# Mutations in a minibinder for a bacterial carrier domain

The target is a bacterial carrier domain-containing protein.

Target sequence: MNLYDEIAAILQDILDIEGRDITPESYLIRELGAESIDLIELAVALNGRFGVEINDDDIFLKTLRMDMKEAHQQGVEAATFLAVRFPYLGRERLRGIVADIPGGPTLKVRDIVAYLNWQIEKNRGA

Starting binder sequence: DDFDEIIEELRQLFEYILNQGGEPERRDLVRERFEEFLRAYKEYRRGEKKKKKGKKKKKKKKKKKKRLISEEEFEEDLREFIEFFLEVLRAASQ

In silico complex, binder last:
């Protein structure tokens, strides 16, 4: 199974959802209904499954609104500033996140996958 | 009634414990106990939402046979889990 498939299976178990309701583009909070407790459980499960340290602020984009305020204060374009904070997300995804914020929480399954790939590669390099 | 702040603190303590290193079996045990505790909390919250609002989604009657737990049962689970974490922390300080 690839990394996405493993993450989707963990999410199905944690969120008690059936079938193929999950795609890489699914919003964890907005569409799948994840609550803060589900995110904590996810972080613990990912640590166990993949053996990598999980930083909740990073994987779940918890500082996003604060980071955007900081970018504005510094006069830096938002997606450019966010690329420093979230190096595992591509520039196009980051611009999409910035545009998407008015619609509510922006976190998608693909973002979790990107974070884990990044963390796994870092652990191999250590 | 509002345990979310305590759960966040336990999450941080869990990370601290794992960063102390130690035997893989110990880390697995700590993770398993925390996962078990998180599931108990979710069961408690599901029961609280049902009691306090009364309005439920009646469209989808899931065949789940999940047992709801009382506040007293959850408070006991929380106390036992905190004692477990404290024991692990004391052992790590040796």
């Amino acid at each position: 199974m690839n990394l996405y498939d493993e993450i989707a299976a963990i999410l199905q178990d944690i969120l008690d959802i059936e079938g193929r309701d999950i795609t890489p583009e699914s919003y964890l909070i907005r569409e799948l209904g994840a609550e803060s407790i589900d995110l904590i459980e996810l972080a613990v499960a990912l640590n166990g499954r993949f053996g990598v340290e999980i930083n909740d602020d990073d994987i779940f984009l918890k500082t996003l609104r604060m980071d955007m305020k900081e970018a504005h204060q510094q006069g830096v374009e938002a997606a450019t500033f966010l690329a420093v904070r979230f190096p595992y997300l591509g520039r196009e995804r980051l611009r999409g996140i910035v545009a998407d914020i008015p619609g509510g929480p922006t976190l998608k399954v693909r973002d979790i996958v990107a974070y884990l790939n990044w963390q796994i590669e870092k652990n191999r390099g250590a | 009634d509002d345990f979310d702040e305590i759960i966040e603190e336990l999450r941080q303590l869990f990370e601290y414990i794992l960063n102390q290193g130690g035997e893989p079996e110990r880390r697995d045990l700590v993770r398993e106990r925390f996962e078990e505790f998180l599931r108990a909390y979710k069961e408690y919250r599901r029961g609280e939402k049902k009691k306090k609002k009364g309005k439920k989604k009646k469209k989808k009657k899931k065949k789940k046979k999940k047992r709801l737990i009382s506040e007293e049962e959850f408070e006991e689970d929380l106390r036992e889990f905190i004692e477990f974490f404290l024991e692990v922390l004391r052992a790590a300080s040796q």

All structures and outcomes are computational predictions, and none has been confirmed by experiment.

## Binder helix 2 and its surroundings

Trial 1 makes p.Glu35Lys/p.Arg45Met in the starting binder, where Glu35 rests against target Val44 and Arg45 forms a salt bridge with target Glu35. With these mutations, the binder is predicted to bind worse. Binder Lys35 keeps the valine contact, but Met45 finds no stable partner, so the lost bridge is the likelier cause.

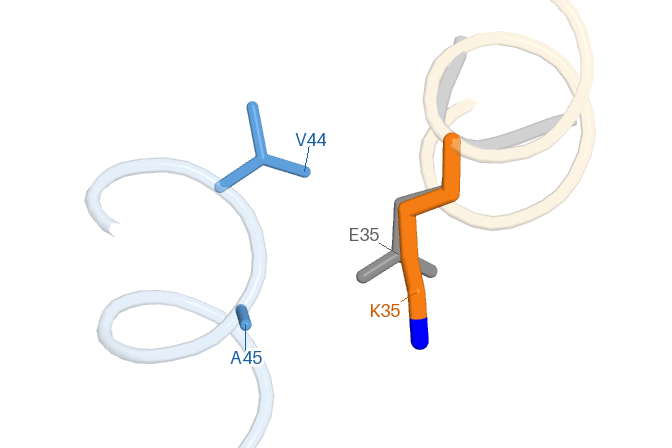
Binder p.Glu35Lys, with the old side chain in gray, the new one in orange, and target Val44 and Ala45 in blue. Dashes in these pictures mark polar contacts in a single prediction; the text goes by what most predictions agree on, which may be fewer bonds.

Trial 2, p.Glu8Leu/p.Arg39Met, replaces binder Glu8, which grazes target Ile40 and Lys62, and binder Arg39, which grazes target Glu41. Predicted affinity is compromised. The leucine only brushes target Ile40, and the methionine makes no lasting contact. Losing a positive charge near an acidic surface may be the cost.

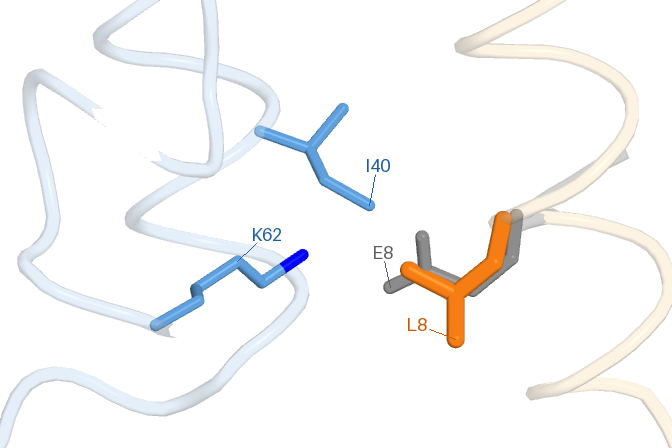
Binder p.Glu8Leu beside target Ile40 and Lys62.

Trial 3 is p.Ile7Leu/p.Leu38Tyr. Binder Ile7 scarcely reaches target Ile37 and Ile40, while binder Leu38 lies against target Ile40 and Glu41. The model suggests less avid binding. The new leucine meets target Ile37, and the tyrosine contacts target Ile37, Asp38 and Glu41, hydrogen-bonding to that aspartate and the target Ile14 backbone. The binder also shifts and its Lys42 leaves target Ile37, perhaps to accommodate the larger ring.

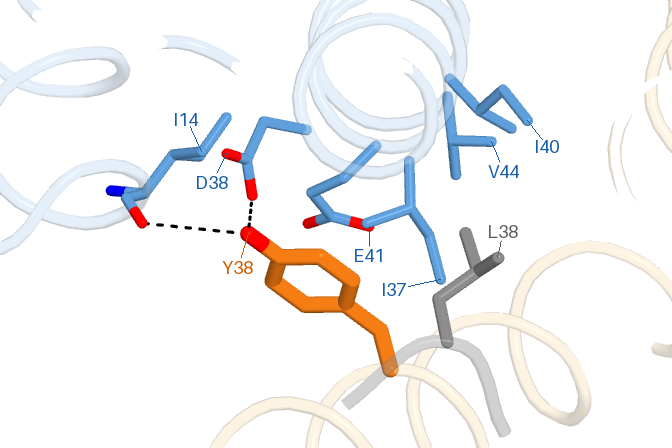
Binder p.Leu38Tyr among target Ile14, Ile37, Asp38, Ile40 and Glu41.

Trial 4, p.Leu38Ile/p.Lys49Tyr, changes the same leucine along with binder Lys49, a salt-bridge partner of target Glu35. The binder is expected to bind less tightly. The isoleucine contacts target Ile37 and Glu41, while the tyrosine has no steady partner. The missing bridge is a plausible cause, although altered packing may contribute.

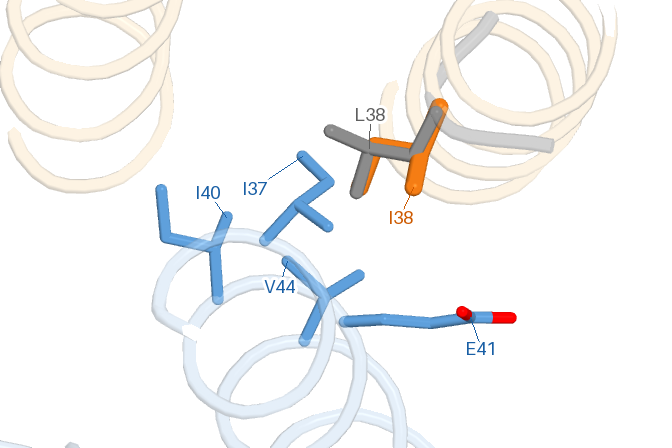
Binder p.Leu38Ile with target Ile37, Ile40, Glu41 and Val44.

Trial 5, p.Tyr41Phe/p.Arg45Leu, alters binder Tyr41, which covers target Ile37, and binder Arg45, which pairs with target Glu35. Computed affinity declines sharply. No reliable binding arrangement emerges, so new contacts cannot be assigned. Loss of the charge, the hydroxyl or both may be responsible.

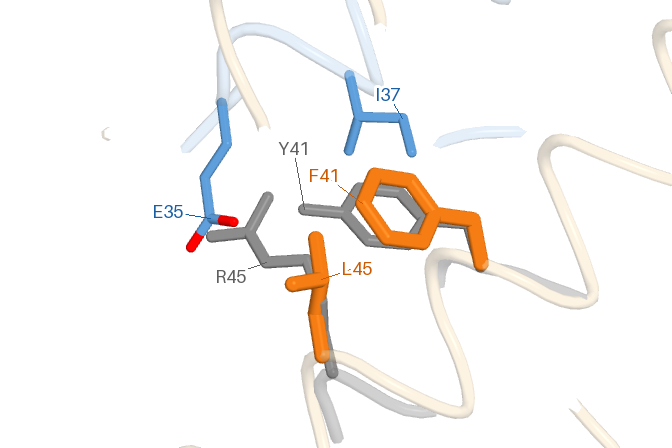
Binder p.Tyr41Phe/p.Arg45Leu with target Glu35 and Ile37.

Trial 6 is p.Phe14His/p.Lys42Ala. Binder Phe14, on helix 1, touches target Val44. Binder Lys42 bridges to target Asp38 and Glu41, lies along target Ile37 and hydrogen-bonds to the target Ile14 backbone. Predicted binding comes out far weaker than for the best design so far. The model cannot place the binder with confidence. Alanine cannot replace the lysine's polar interactions, and histidine probably suits the valine less than phenylalanine does.

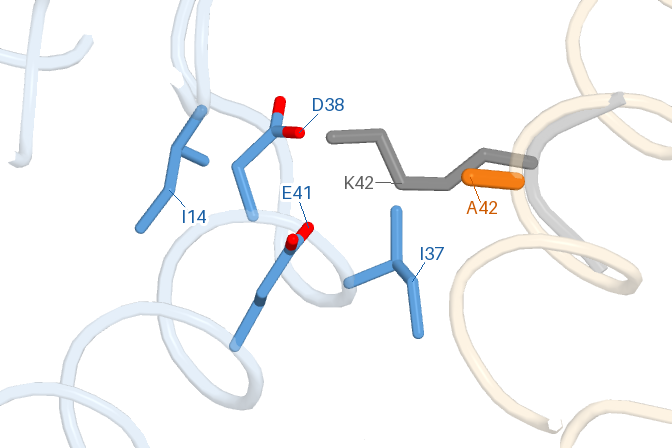
Binder p.Lys42Ala, laid onto the earlier design's pose, with target Ile14, Ile37, Asp38 and Glu41.

Trial 7, p.Tyr41Arg/p.Lys62His, replaces the ring on target Ile37 and a binder loop lysine with no regular target contact. The binder is predicted to bind far worse. The arginine still touches target Ile37 and the histidine remains unengaged, so the contacts do not explain the drop. The starting binder remains the best design so far.

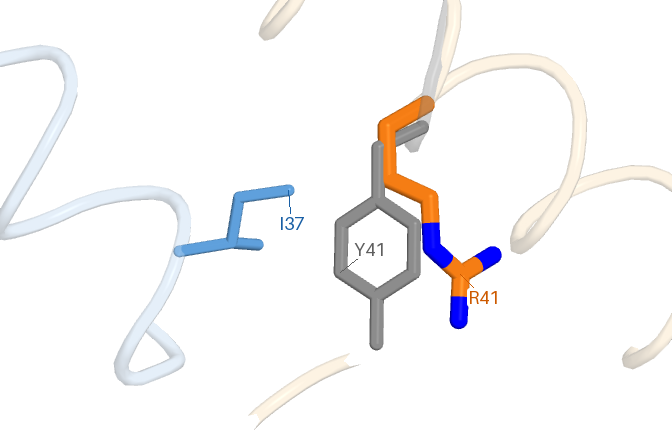
Binder p.Tyr41Arg beside target Ile37.

## The surface around target Val44

Trial 8, p.Glu8Met/p.Glu35Leu, removes two binder glutamates, the first grazing target Ile40 and Lys62 and the second resting on target Val44. Predicted affinity is improved, and both mutations are carried forward. The methionine has no steady contact, the leucine keeps the valine contact, and binder Glu15 no longer sits close to the like charge of target Glu53. A nonpolar partner for valine and less negative charge facing an acidic target could both help, but neither mutation is tested alone.

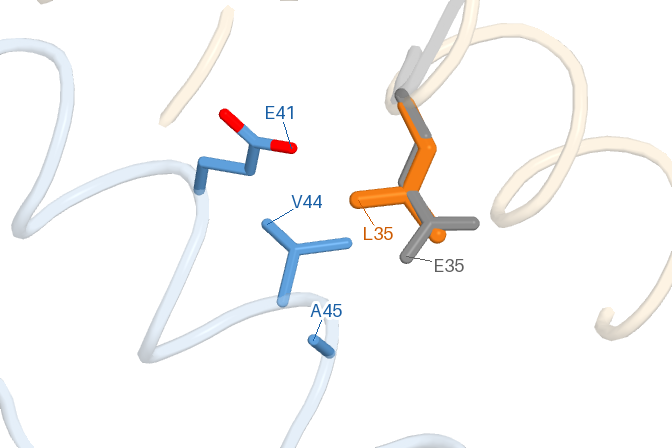
Binder p.Glu35Leu with target Glu41, Val44 and Ala45.

Trial 9, p.Phe14Tyr/p.Tyr41Arg, changes the binder rings on target Val44 and Ile37, respectively. According to the model, the binder may well bind less avidly. Both contacts persist, but binder Arg31 loses its hydrogen bond to target Asn47. Together with trial 7, this suggests that arginine is a poor substitute for an aromatic ring against isoleucine.

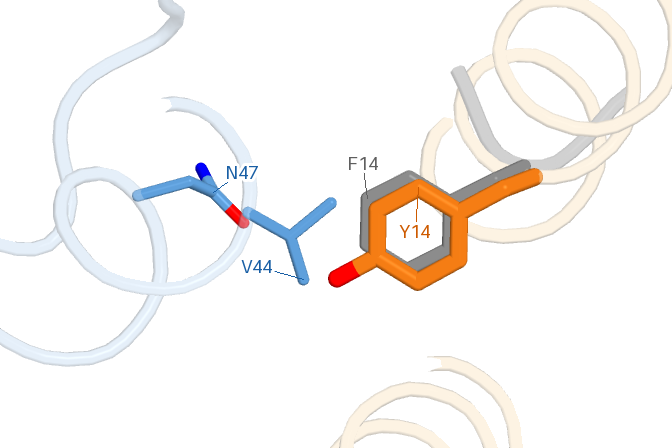
Binder p.Phe14Tyr beside target Val44 and Asn47.

Trial 10 is p.Arg31Tyr/p.Lys42Gln. Binder Arg31 lies against target Val44 and Gly48 and hydrogen-bonds to target Asn47, while binder Lys42 pairs with target Asp38 and Glu41. The binder is expected to bind much less tightly. Its placement is too uncertain to read contacts from. Neutral glutamine cannot form salt bridges, which may explain the resemblance to trial 6.

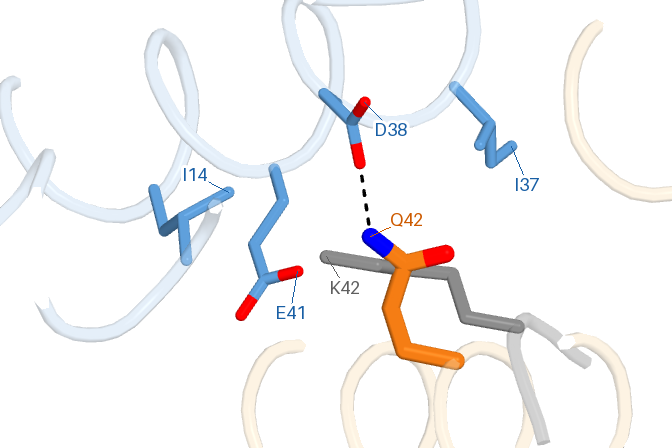
Binder p.Lys42Gln with target Ile14, Ile37, Asp38 and Glu41.

Trial 11, p.Arg31Val/p.Leu38Ile, changes the same arginine and the leucine on target Ile40 and Glu41. Computed affinity holds about steady, and the mutations are not kept. The valine touches only target Gly48, the isoleucine spans target Ile37, Ile40 and Glu41, and binder Arg39 gains a salt bridge to target Asp13. Such gains may offset the arginine's lost contacts.

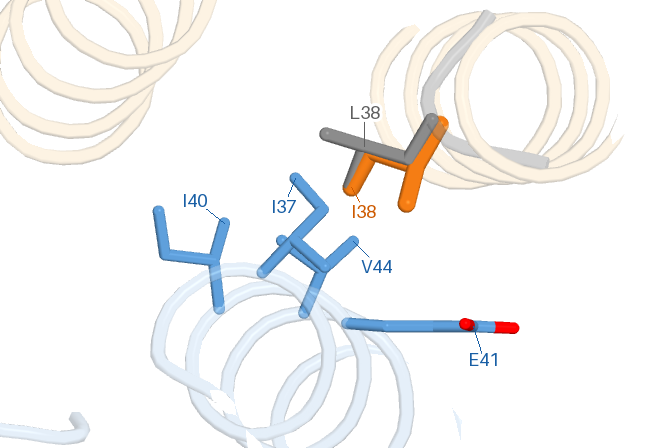
Binder p.Leu38Ile among target Ile37, Ile40, Glu41 and Val44.

Trial 12, p.Phe34Met/p.Lys62Met, replaces binder Phe34, which spans target Ile40 and Val44, and the binder's unengaged loop lysine. Modelled binding comes out weaker than for the best design so far. Binder Met34 retains only the valine contact, and binder Met62 stays unengaged. A broad ring probably covers this nonpolar patch better than a flexible chain.

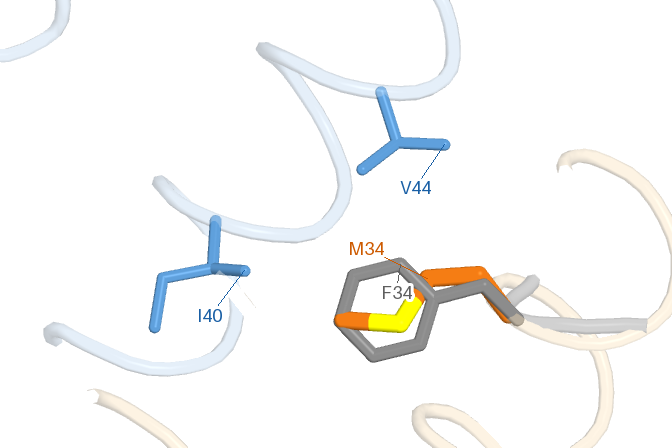
Binder p.Phe34Met beside target Ile40 and Val44.

## Binder helix 1 and the target's acidic residues

Trial 13 is p.Asn19Ser/p.Val88Ala. Binder Asn19 only just reaches target Glu53, and binder Val88, on helix 3, has no stable target contact. The binder is predicted to bind better, and both mutations are carried forward. Neither smaller residue engages the target, so the contacts leave the gain unexplained.

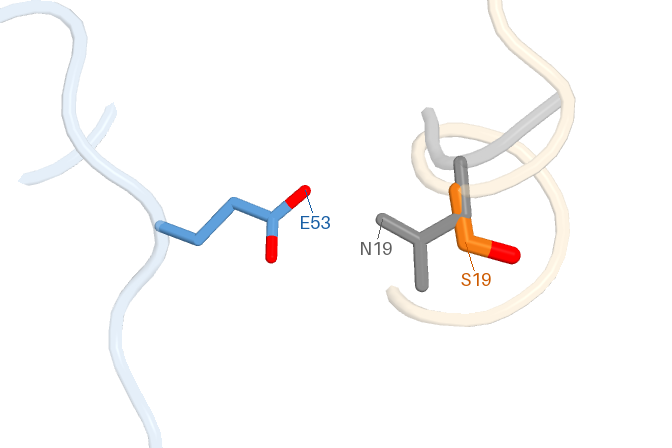
Binder p.Asn19Ser with target Glu53.

Trial 14 is p.Arg11Tyr/p.Arg39Lys. Binder Arg11 lies across target Ile40 and Val44 and bridges to target Asp56, while binder Arg39 now pairs with target Glu41. Predicted affinity is reduced. The tyrosine contacts target Ile40, Ala43, Val44 and Asp56, and the lysine has no steady partner. Broader packing apparently does not repay the lost salt bridges.

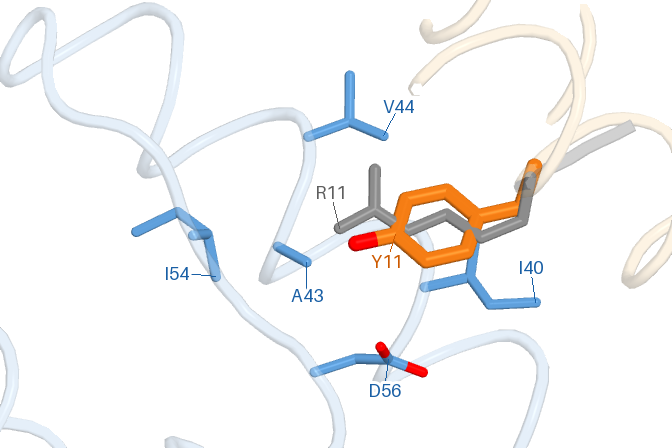
Binder p.Arg11Tyr with target Ile40, Ala43, Val44, Ile54 and Asp56.

Trial 15, p.Glu15Phe/p.Arg45Phe, replaces binder Glu15, which brushes target Ile54, and the arginine paired with target Glu35. The model points to far less avid binding. Binder Phe15 meets target Ala43, Val44, Asn47 and Ile54, but binder Phe45 makes no lasting contact. Losing the arginine may again be costly, even though binder Arg46 gains bridges to target Glu35 and Asp38.

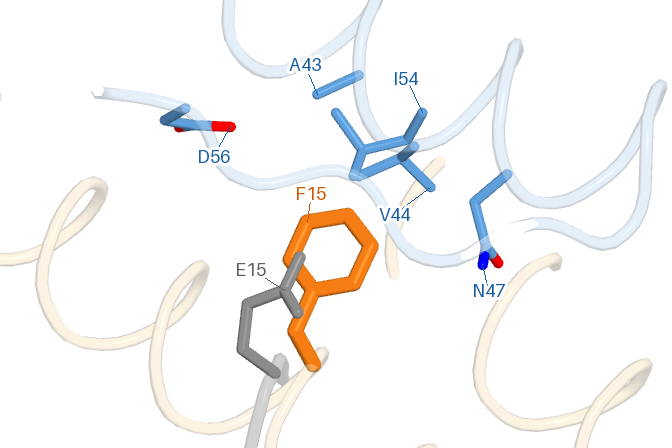
Binder p.Glu15Phe among target Ala43, Val44, Asn47 and Ile54.

Trial 16, p.Arg11Tyr/p.Phe14Trp, changes two binder residues on target Val44, the first also paired with target Asp56. The binder is expected to bind less tightly. The tyrosine packs as in trial 14, and the tryptophan reaches target Val44 and Asn47. The lost bridge to the aspartate, common to both trials, is a likely contributor.

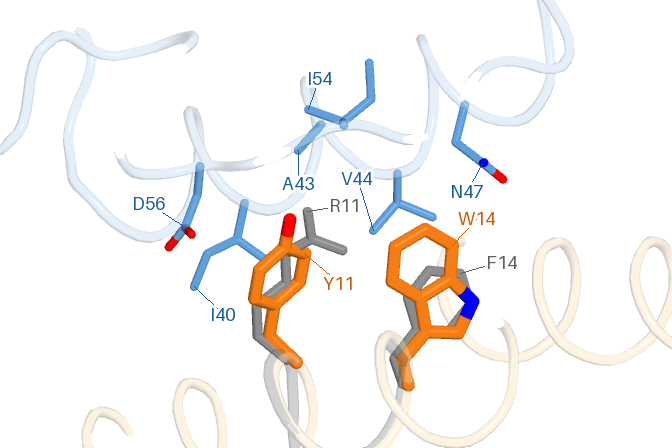
Binder p.Arg11Tyr/p.Phe14Trp with target Ile40, Ala43, Val44, Asn47 and Asp56.

Trial 17, p.Phe14Trp/p.Leu18Ile, alters the ring on target Val44 and a binder leucine that grazes target Asn47. Computed affinity is essentially unchanged, and the mutations are not kept. The isoleucine still grazes that asparagine, and the tryptophan gains contact with it while binder Arg31 loses its hydrogen bond there. These changes may cancel, which further implicates p.Arg11Tyr in trial 16.

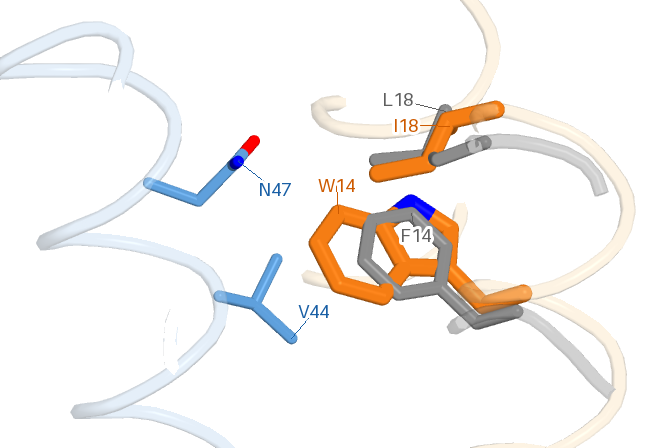
Binder p.Phe14Trp/p.Leu18Ile beside target Val44 and Asn47.

Trial 18, p.Met8Leu/p.Lys42Glu, replaces binder Met8, here lightly touching target Ile40, and the lysine bridging target Asp38 and Glu41. Predicted binding comes out far weaker than for the best design so far. The leucine settles against target Ile40, but the glutamate faces both acidic residues. Turning attraction into repulsion probably outweighs the added packing.

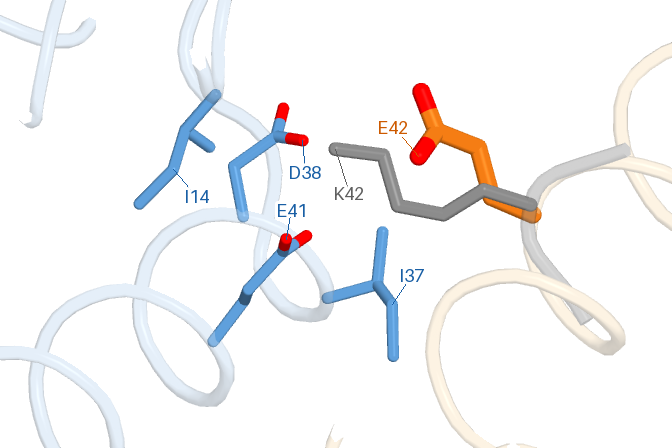
Binder p.Lys42Glu with target Ile14, Ile37, Asp38 and Glu41.

## The whole interface

The best design overall comes from trial 13 and carries p.Glu8Met/p.Asn19Ser/p.Glu35Leu/p.Val88Ala. It is predicted to bind better than the starting binder, with a confidently modelled interface.

Final binder sequence: DDFDEIIMELRQLFEYILSQGGEPERRDLVRERFLEFLRAYKEYRRGEKKKKKGKKKKKKKKKKKKRLISEEEFEEDLREFIEFFLEALRAASQ

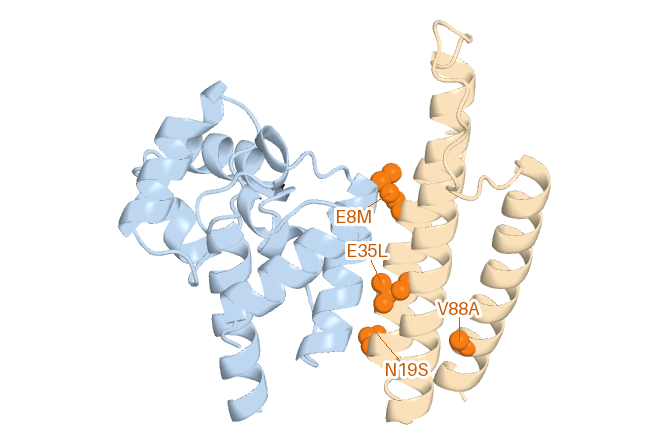
The final complex, with the target in pale blue, the binder in pale orange and side chains that differ from the start as orange spheres.

The predictions favor nonpolar cover over target Ile37, Ile40 and Val44, supplied by binder Phe14, Phe34, Leu35, Leu38 and Tyr41. In the combinations tried, the binder tolerates tryptophan at 14, valine at 31 and isoleucine at 38, though the last only alongside that valine.

Around this patch, they favor positive side chains: binder Arg11 for target Asp56, binder Arg39 for target Glu41, binder Lys42 for target Asp38 and Glu41, and binder Arg45 and Lys49 for target Glu35. Every variant replacing one of these has weaker predicted binding, although paired mutations leave individual contributions uncertain.

The predictions argue most strongly against removing the positive charge at binder position 42 or 45. They also disfavor trading salt bridges for extra packing, placing tyrosine at binder position 38, and giving up the binder's aromatic rings at 34 and 41.